# Side-chain substitutions in a nanobody directed at a carboxymuconolactone decarboxylase-like protein

A helical tyrosine, with two glutamates to one side and a nonpolar patch to the other, marked the site addressed on the target, a carboxymuconolactone decarboxylase-like domain-containing protein from Methanobacteriaceae. All structures and outcomes described here were model predictions, and none was tested by experiment.

Target sequence: MNTAHENCKINVEEILKKINSYFGFVPKIFQVLSENPPALKVYFDKVEVMMVDDTLPPLTKEFVSIGAAAALGSPHCLNTHLEVASEFGATNEQLLLAIILGTTIAETTALSKSLRVYDEFKKD

Starting nanobody: QVQLQESGGGLVQAGGSLRLSCAASGSTDNIRRSGWYRQAPGKLRELVAAIMVLYSPYYADSVKGRFTISRDNAKNTVYLQMNSLKAEDTAVYYCNAIQKINREKTSYWGQGTQVTVSS

The predicted pose of the binder on its target:
């Protein structure tokens, strides 16, 4: 039933404006999601709740995001979180360490899975 | 191309309150962060409070619970409500804005407004 989508229409432009101010452009994922306003809103609201949450200090949340973006190979997310972390006072040394930690976990995962296969291959 | 104008500074007794305003004019689209810094004589400029898109307001530990930052989007104005003022809050207060357009970041500063807290 498509009538539920029109009940959310009022928030799309506001959501995209916030995204644009944060990134300096509107990433493709949000452009495509805006074709389904309820999906865009639910996704954006989850992100906003997580960003507003103060269980972790702001800089700690940025280091987590940097590590994840680095491990997943997401250059636009990585660049934005590096900038925001720097604005919260992170040093370049800290930023580089966060990247290295994230990519090391990704490497270890790939190596672990591959070596298990190799070990099984070696069995006669 | 963003101009920032602070107002609301002045002399106040300890325990009193002041409200600083920072009016932004010019090409004010895509401001990602607005904030207040202060600089006391002989000291380094320090971040006091900030509002950033998608984040909770930030406060320095020295002002947390006493100061409140807020924004009026219709007026392009950021406020710093300063309650329970102490002598240590005496400083020049500067408004700052960070604008992000086409992946380029630009930082803007106001001229400053003096806050003096007397015993």
């Amino acid at each position: 039933m498509n009538t539920a989508h029109e009940n959310c229409k009022i928030n799309v432009e506001e959501i995209l404006k916030k995204i644009n101010s944060y990134f300096g452009f509107v990433p493709k994922i949000f452009q495509v999601l805006s074709e389904n306003p309820p999906a865009l809103k639910v996704y954006f609201d989850k992100v906003e709740v997580m960003m507003v949450d103060d269980t972790l200090p702001p800089l700690t949340k940025e280091f987590v995001s940097i590590g994840a973006a680095a491990a997943l190979g997401s250059p636009h997310c990585l660049n934005t979180h590096l900038e925001v972390a720097s604005e919260f006072g992170a040093t370049n040394e800290q930023l580089l360490l966060a990247i290295i930690l994230g990519t090391t976990i990704a490497e270890t995962t790939a190596l672990s899975k591959s070596l298990r296969v190799y070990d099984e291959f070696k069995k006669d | 191309q963003v101009q920032l104008q602070e107002s609301g500074g002045g002399l106040v007794q300890a325990g009193g309150s002041l409200r600083l305003s920072c009016a932004a004019s010019g090409s004010t689209d895509n401001i990602r962060r607005s904030g207040w810094y202060r600089q006391a004589p002989g000291k380094l400029r320090e971040l006091v409070a900030a509002i950033m898109v998608l984040y909770s307001p930030y406060y320095a530990d020295s002002v947390k619970g006493r100061f409140t930052i807020s924004r009026d989007n219709a007026k392009n104005t950021v406020y710093l409500q300063m309650n329970s003022l102490k002598a240590e809050d005496t400083a020049v207060y500067y408004c700052n804005a960070i604008q992000k357009i086409n992946r380029e970041k630009t930082s803007y500063w106001g001229q400053g407004t003096q806050v003096t807290v007397s015993s």

Residues were numbered sequentially along each chain, not by an antibody scheme. Each variant was made from and compared with the template, the best design up to that point.

1. R32H replaced a CDR1 arginine that lay against target Tyr22, hydrogen-bonded to its backbone and formed salt bridges with target Glu83 and Glu87. The variant ranked worse and could not be placed reliably. Histidine, shorter and mostly neutral, probably could not sustain the salt bridges.

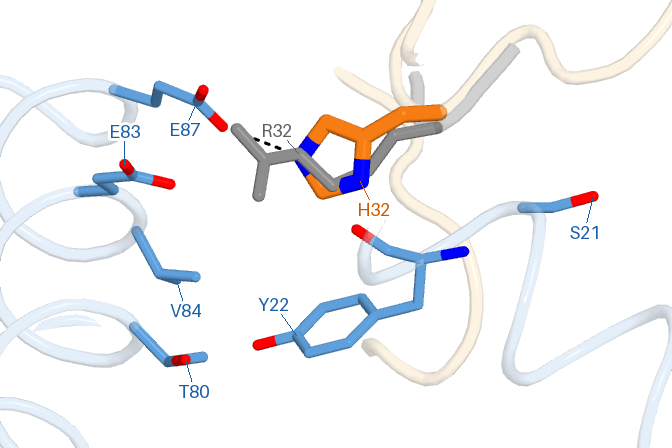
R32H near target Tyr22, Glu83 and Glu87, with the old side chain gray, the new one orange and target residues blue. Throughout, dashed lines are the polar contacts of just the one model drawn; the text follows the consensus of the predictions, so the two can differ.

2. K100G removed a CDR3 side chain that rested on target Phe23 and Gly24 and paired with Glu83. Predicted binding was weaker, and the binding geometry was uncertain. Glycine offers neither packing surface nor charge, and may also have loosened the loop.

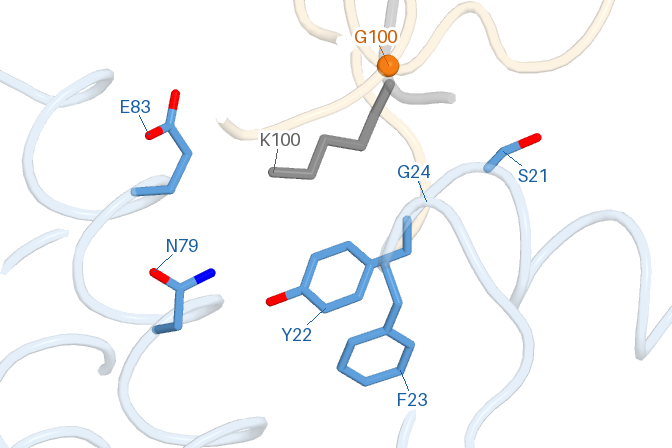
K100G beside target Phe23, Gly24 and Glu83.

3. K100T and K105N changed the same lysine together with a second CDR3 lysine, which paired with target Glu87. The variant was inferior by the score and gave no dependable structure. Losing two positive charges opposite the glutamates was a plausible cause, although the two effects could not be separated.

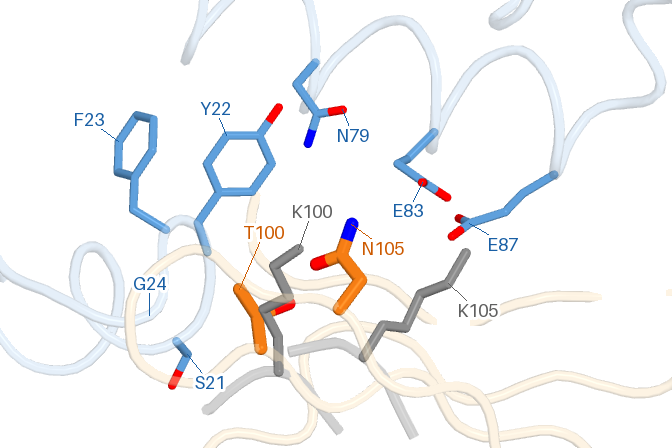
K100T and K105N with target Phe23, Gly24, Glu83 and Glu87.

4. Y55K exchanged a CDR2 tyrosine that hydrogen-bonded to target Tyr22 and Glu62 and also contacted Met51, Val84 and Phe88. The result was a poorer predicted binder whose contacts could not be assigned. Despite the nearby Glu62, burying a charge in such nonpolar surroundings was probably costly.

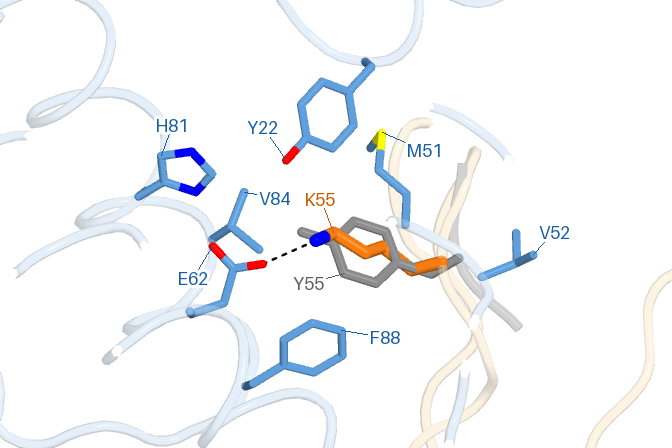
Y55K among target Tyr22, Met51, Glu62, Val84 and Phe88.

5. Y55D put a short acidic side chain in place of that tyrosine. This variant ranked worse, with no trustworthy placement. Aspartate would probably have been partly stripped of water and might have been repelled by target Glu62.

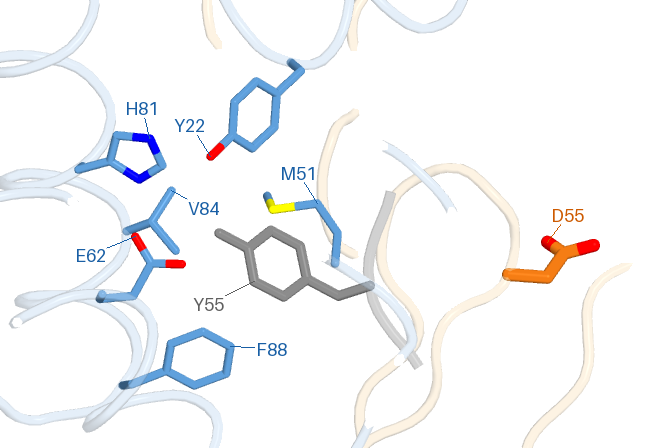
Y55D superimposed on the template's pose, near target Tyr22, Met51 and Glu62.

6. Y55D was combined with N102T, at a CDR3 residue whose backbone hydrogen-bonded to that of target Gly24. Predicted binding was weaker, and the orientation remained unresolved. Since Y55D had been unfavorable alone, little could be concluded about the threonine.

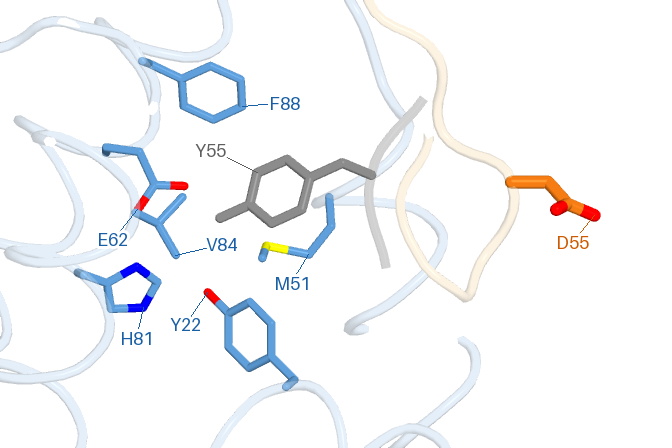
Y55D from the double variant, overlaid on the template's pose beside target Tyr22, Glu62 and Phe88.

7. R32H was paired with L54V, altering both the arginine that bridged the glutamates and a CDR2 leucine lying against target Tyr22, Phe44 and Met51. The variant was inferior by the score and yielded no reliable contacts. The histidine alone could have accounted for this, leaving the effect of the shorter valine unknown.

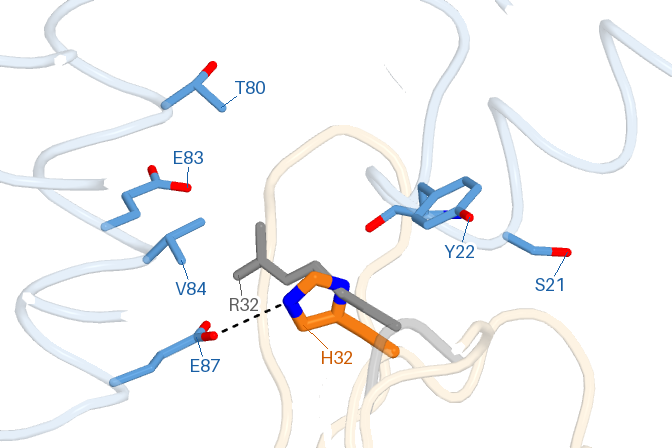
R32H from the double variant, with target Tyr22, Glu83 and Glu87.

8. Y55S placed a small polar residue where the tyrosine had reached target Tyr22, Glu62 and the nonpolar patch. The modelled interface improved, and this variant became the template. Ser55 only grazed target Met51, Val52, Pro58 and Phe88, but other binder residues gained contacts: framework Leu47 with target Phe88, Leu54 with target Glu48, and Ser56 with target Asp54. A small neutral residue may have let its neighbors settle closer without the burial cost of lysine or aspartate.

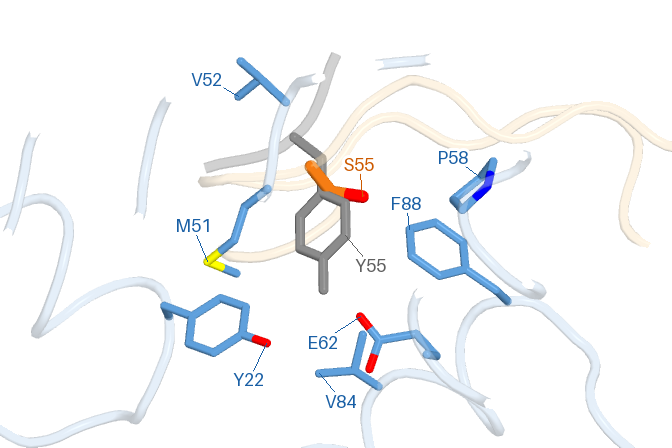
Y55S with target Tyr22, Met51, Val52, Pro58 and Phe88.

9. R33L replaced a CDR1 arginine that leaned on target Glu87 and hydrogen-bonded to its backbone. The variant ranked far better and was carried forward. Leu33 packed against target Phe88, while binder Leu54 gained contact with target Lys18. The arginine had formed no salt bridge, so exchanging its charge for a nonpolar surface beside an aromatic ring was probably a favorable trade.

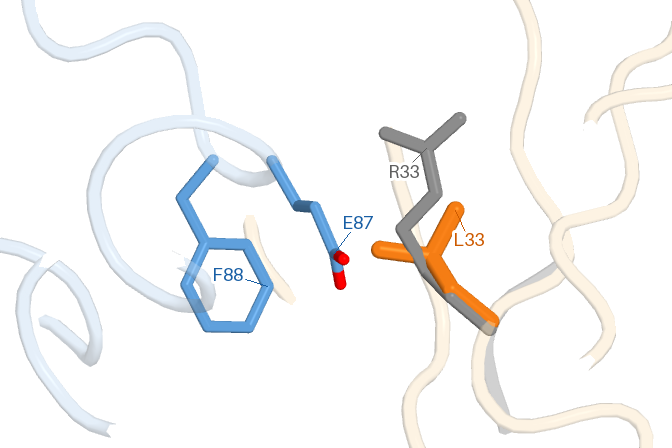
R33L beside target Glu87 and Phe88.

10. K105E reversed the charge of a lysine that, in this template, paired with both target Glu83 and Glu87. Predicted binding was much weaker, and no convincing arrangement emerged. The likely cause was repulsion where there had been two salt bridges.

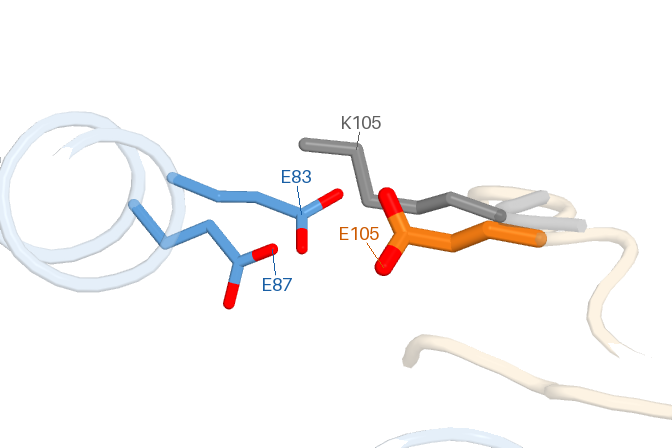
K105E laid onto the template's pose, opposite target Glu83 and Glu87.

11. R32W substituted a large aromatic residue for the arginine that engaged target Tyr22 and both glutamates. The modelled interface deteriorated sharply. Trp32 kept the hydrogen bond to the target backbone and contacted Tyr22, Glu83, Val84 and Glu87, but the salt bridges were gone. Binder Asn30 also lost a hydrogen bond to target Ser21, and binder Leu54 and Tyr58 parted from target Lys18 and Pro58, respectively. Added packing apparently could not replace charge pairing.

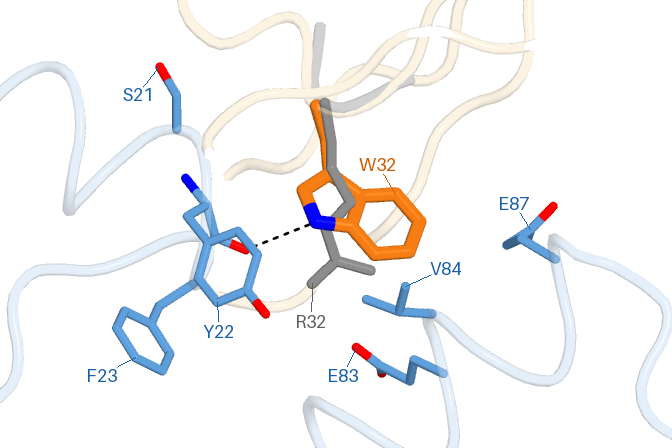
R32W against target Tyr22, Glu83, Val84 and Glu87.

12. L33N and Y58L altered the leucine on target Phe88 and a CDR2 tyrosine that touched target Pro58 and Phe88. The variant was a much poorer predicted binder. Leu58 retained both partners, whereas Asn33 left Phe88 and merely brushed target Glu87. Binder Asn30, Leu54 and Ser56 lost contacts too. This pattern pointed to the polar residue at position 33, but neither substitution was examined alone.

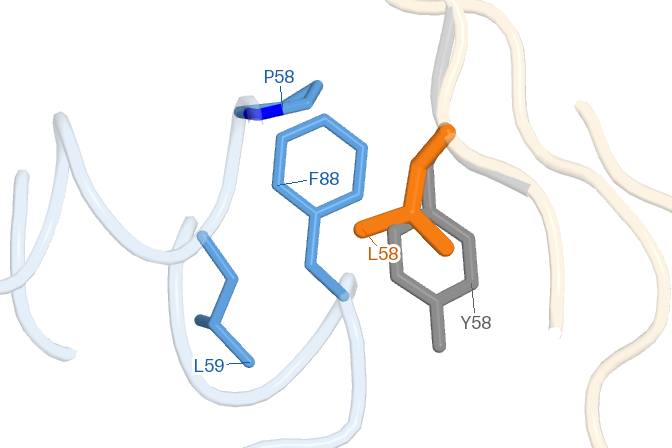
Y58L with target Pro58, Leu59 and Phe88.

13. R32N introduced a short neutral amide in place of the arginine spanning target Tyr22, Glu83 and Glu87. The variant ranked worse. Asn32 hydrogen-bonded to the backbones of target Ser21 and Tyr22 but engaged neither glutamate, and binder Lys100 lost its own salt bridge to target Glu83. New packing elsewhere, including binder Met52 on target Tyr22, seemingly did not compensate.

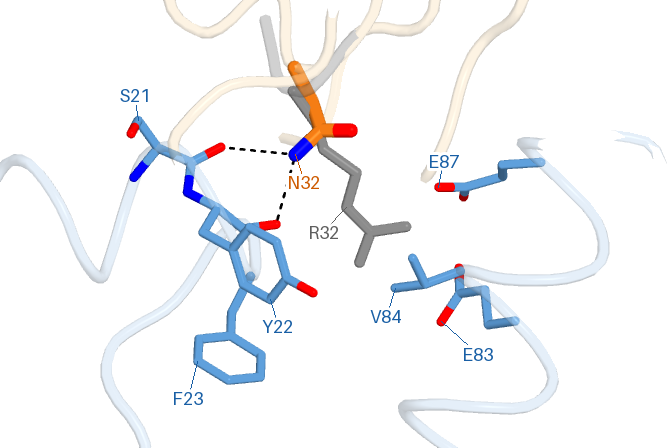
R32N near target Ser21, Tyr22, Glu83 and Glu87.

14. I31S and R32F changed a CDR1 isoleucine in marginal contact with target Ser21 and the same bridging arginine. The variant was markedly inferior by the score and could not be positioned with confidence. Loss of the positive charge would fit the other results at position 32, although the serine may have contributed.

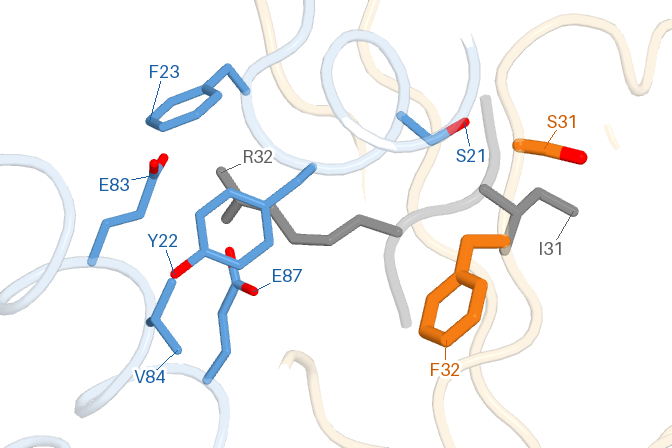
R32F and I31S superimposed on the template's pose, near target Ser21, Tyr22, Glu83 and Glu87.

15. S56N and Y58F modified two CDR2 residues, the serine touching target Asp54 and the tyrosine on target Pro58 and Phe88. Predicted binding was stronger, and both substitutions were retained. Asn56 formed hydrogen bonds with the backbones of target Met51, Asp53 and Leu56, the first through its own backbone, and with target Asp54 and Lys61. It also lay against target Val52, Asp53 and Pro58, while Phe58 kept the tyrosine's partners. An amide, which both donates and accepts hydrogen bonds, plausibly suited this target loop, but its contribution was not isolated.

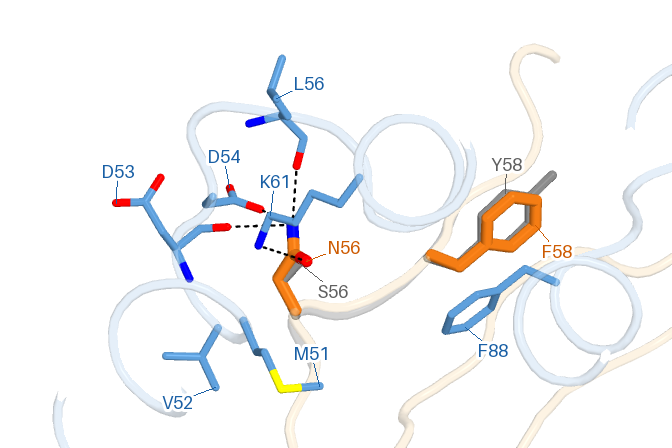
S56N and Y58F with target Met51, Asp53, Asp54, Leu56, Lys61 and Phe88.

The best design overall carried R33L, Y55S, S56N and Y58F. It ranked far better than the starting nanobody, and its interface was predicted with moderate confidence.

Final nanobody: QVQLQESGGGLVQAGGSLRLSCAASGSTDNIRLSGWYRQAPGKLRELVAAIMVLSNPFYADSVKGRFTISRDNAKNTVYLQMNSLKAEDTAVYYCNAIQKINREKTSYWGQGTQVTVSS

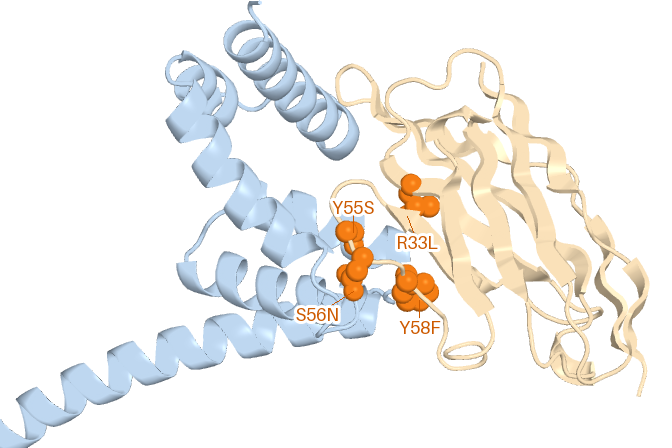
The final complex, with the target pale blue, the binder pale orange and the side chains that differ from the start as orange spheres.

Taken together, the predictions favored long, positively charged side chains at binder positions 32, 100 and 105, facing target Glu83 and Glu87. Around target Phe88 they favored nonpolar packing, supplied by binder Leu33 alongside Leu47, Met52 and Phe58. Binder Val53 and Leu54 covered target Tyr22, and the CDR3 backbone bonded to target Gly24, although no variant isolated those contributions. Position 55 did best with a small neutral residue, and an amide at position 56, introduced together with Phe58, appeared to suit the loop around target Asp54. The changes to avoid, according to the predictions, were neutral or aromatic replacements for Arg32, loss or reversal of the charges on Lys100 and Lys105, a charge of either sign at position 55 and, less certainly, a short polar residue at position 33.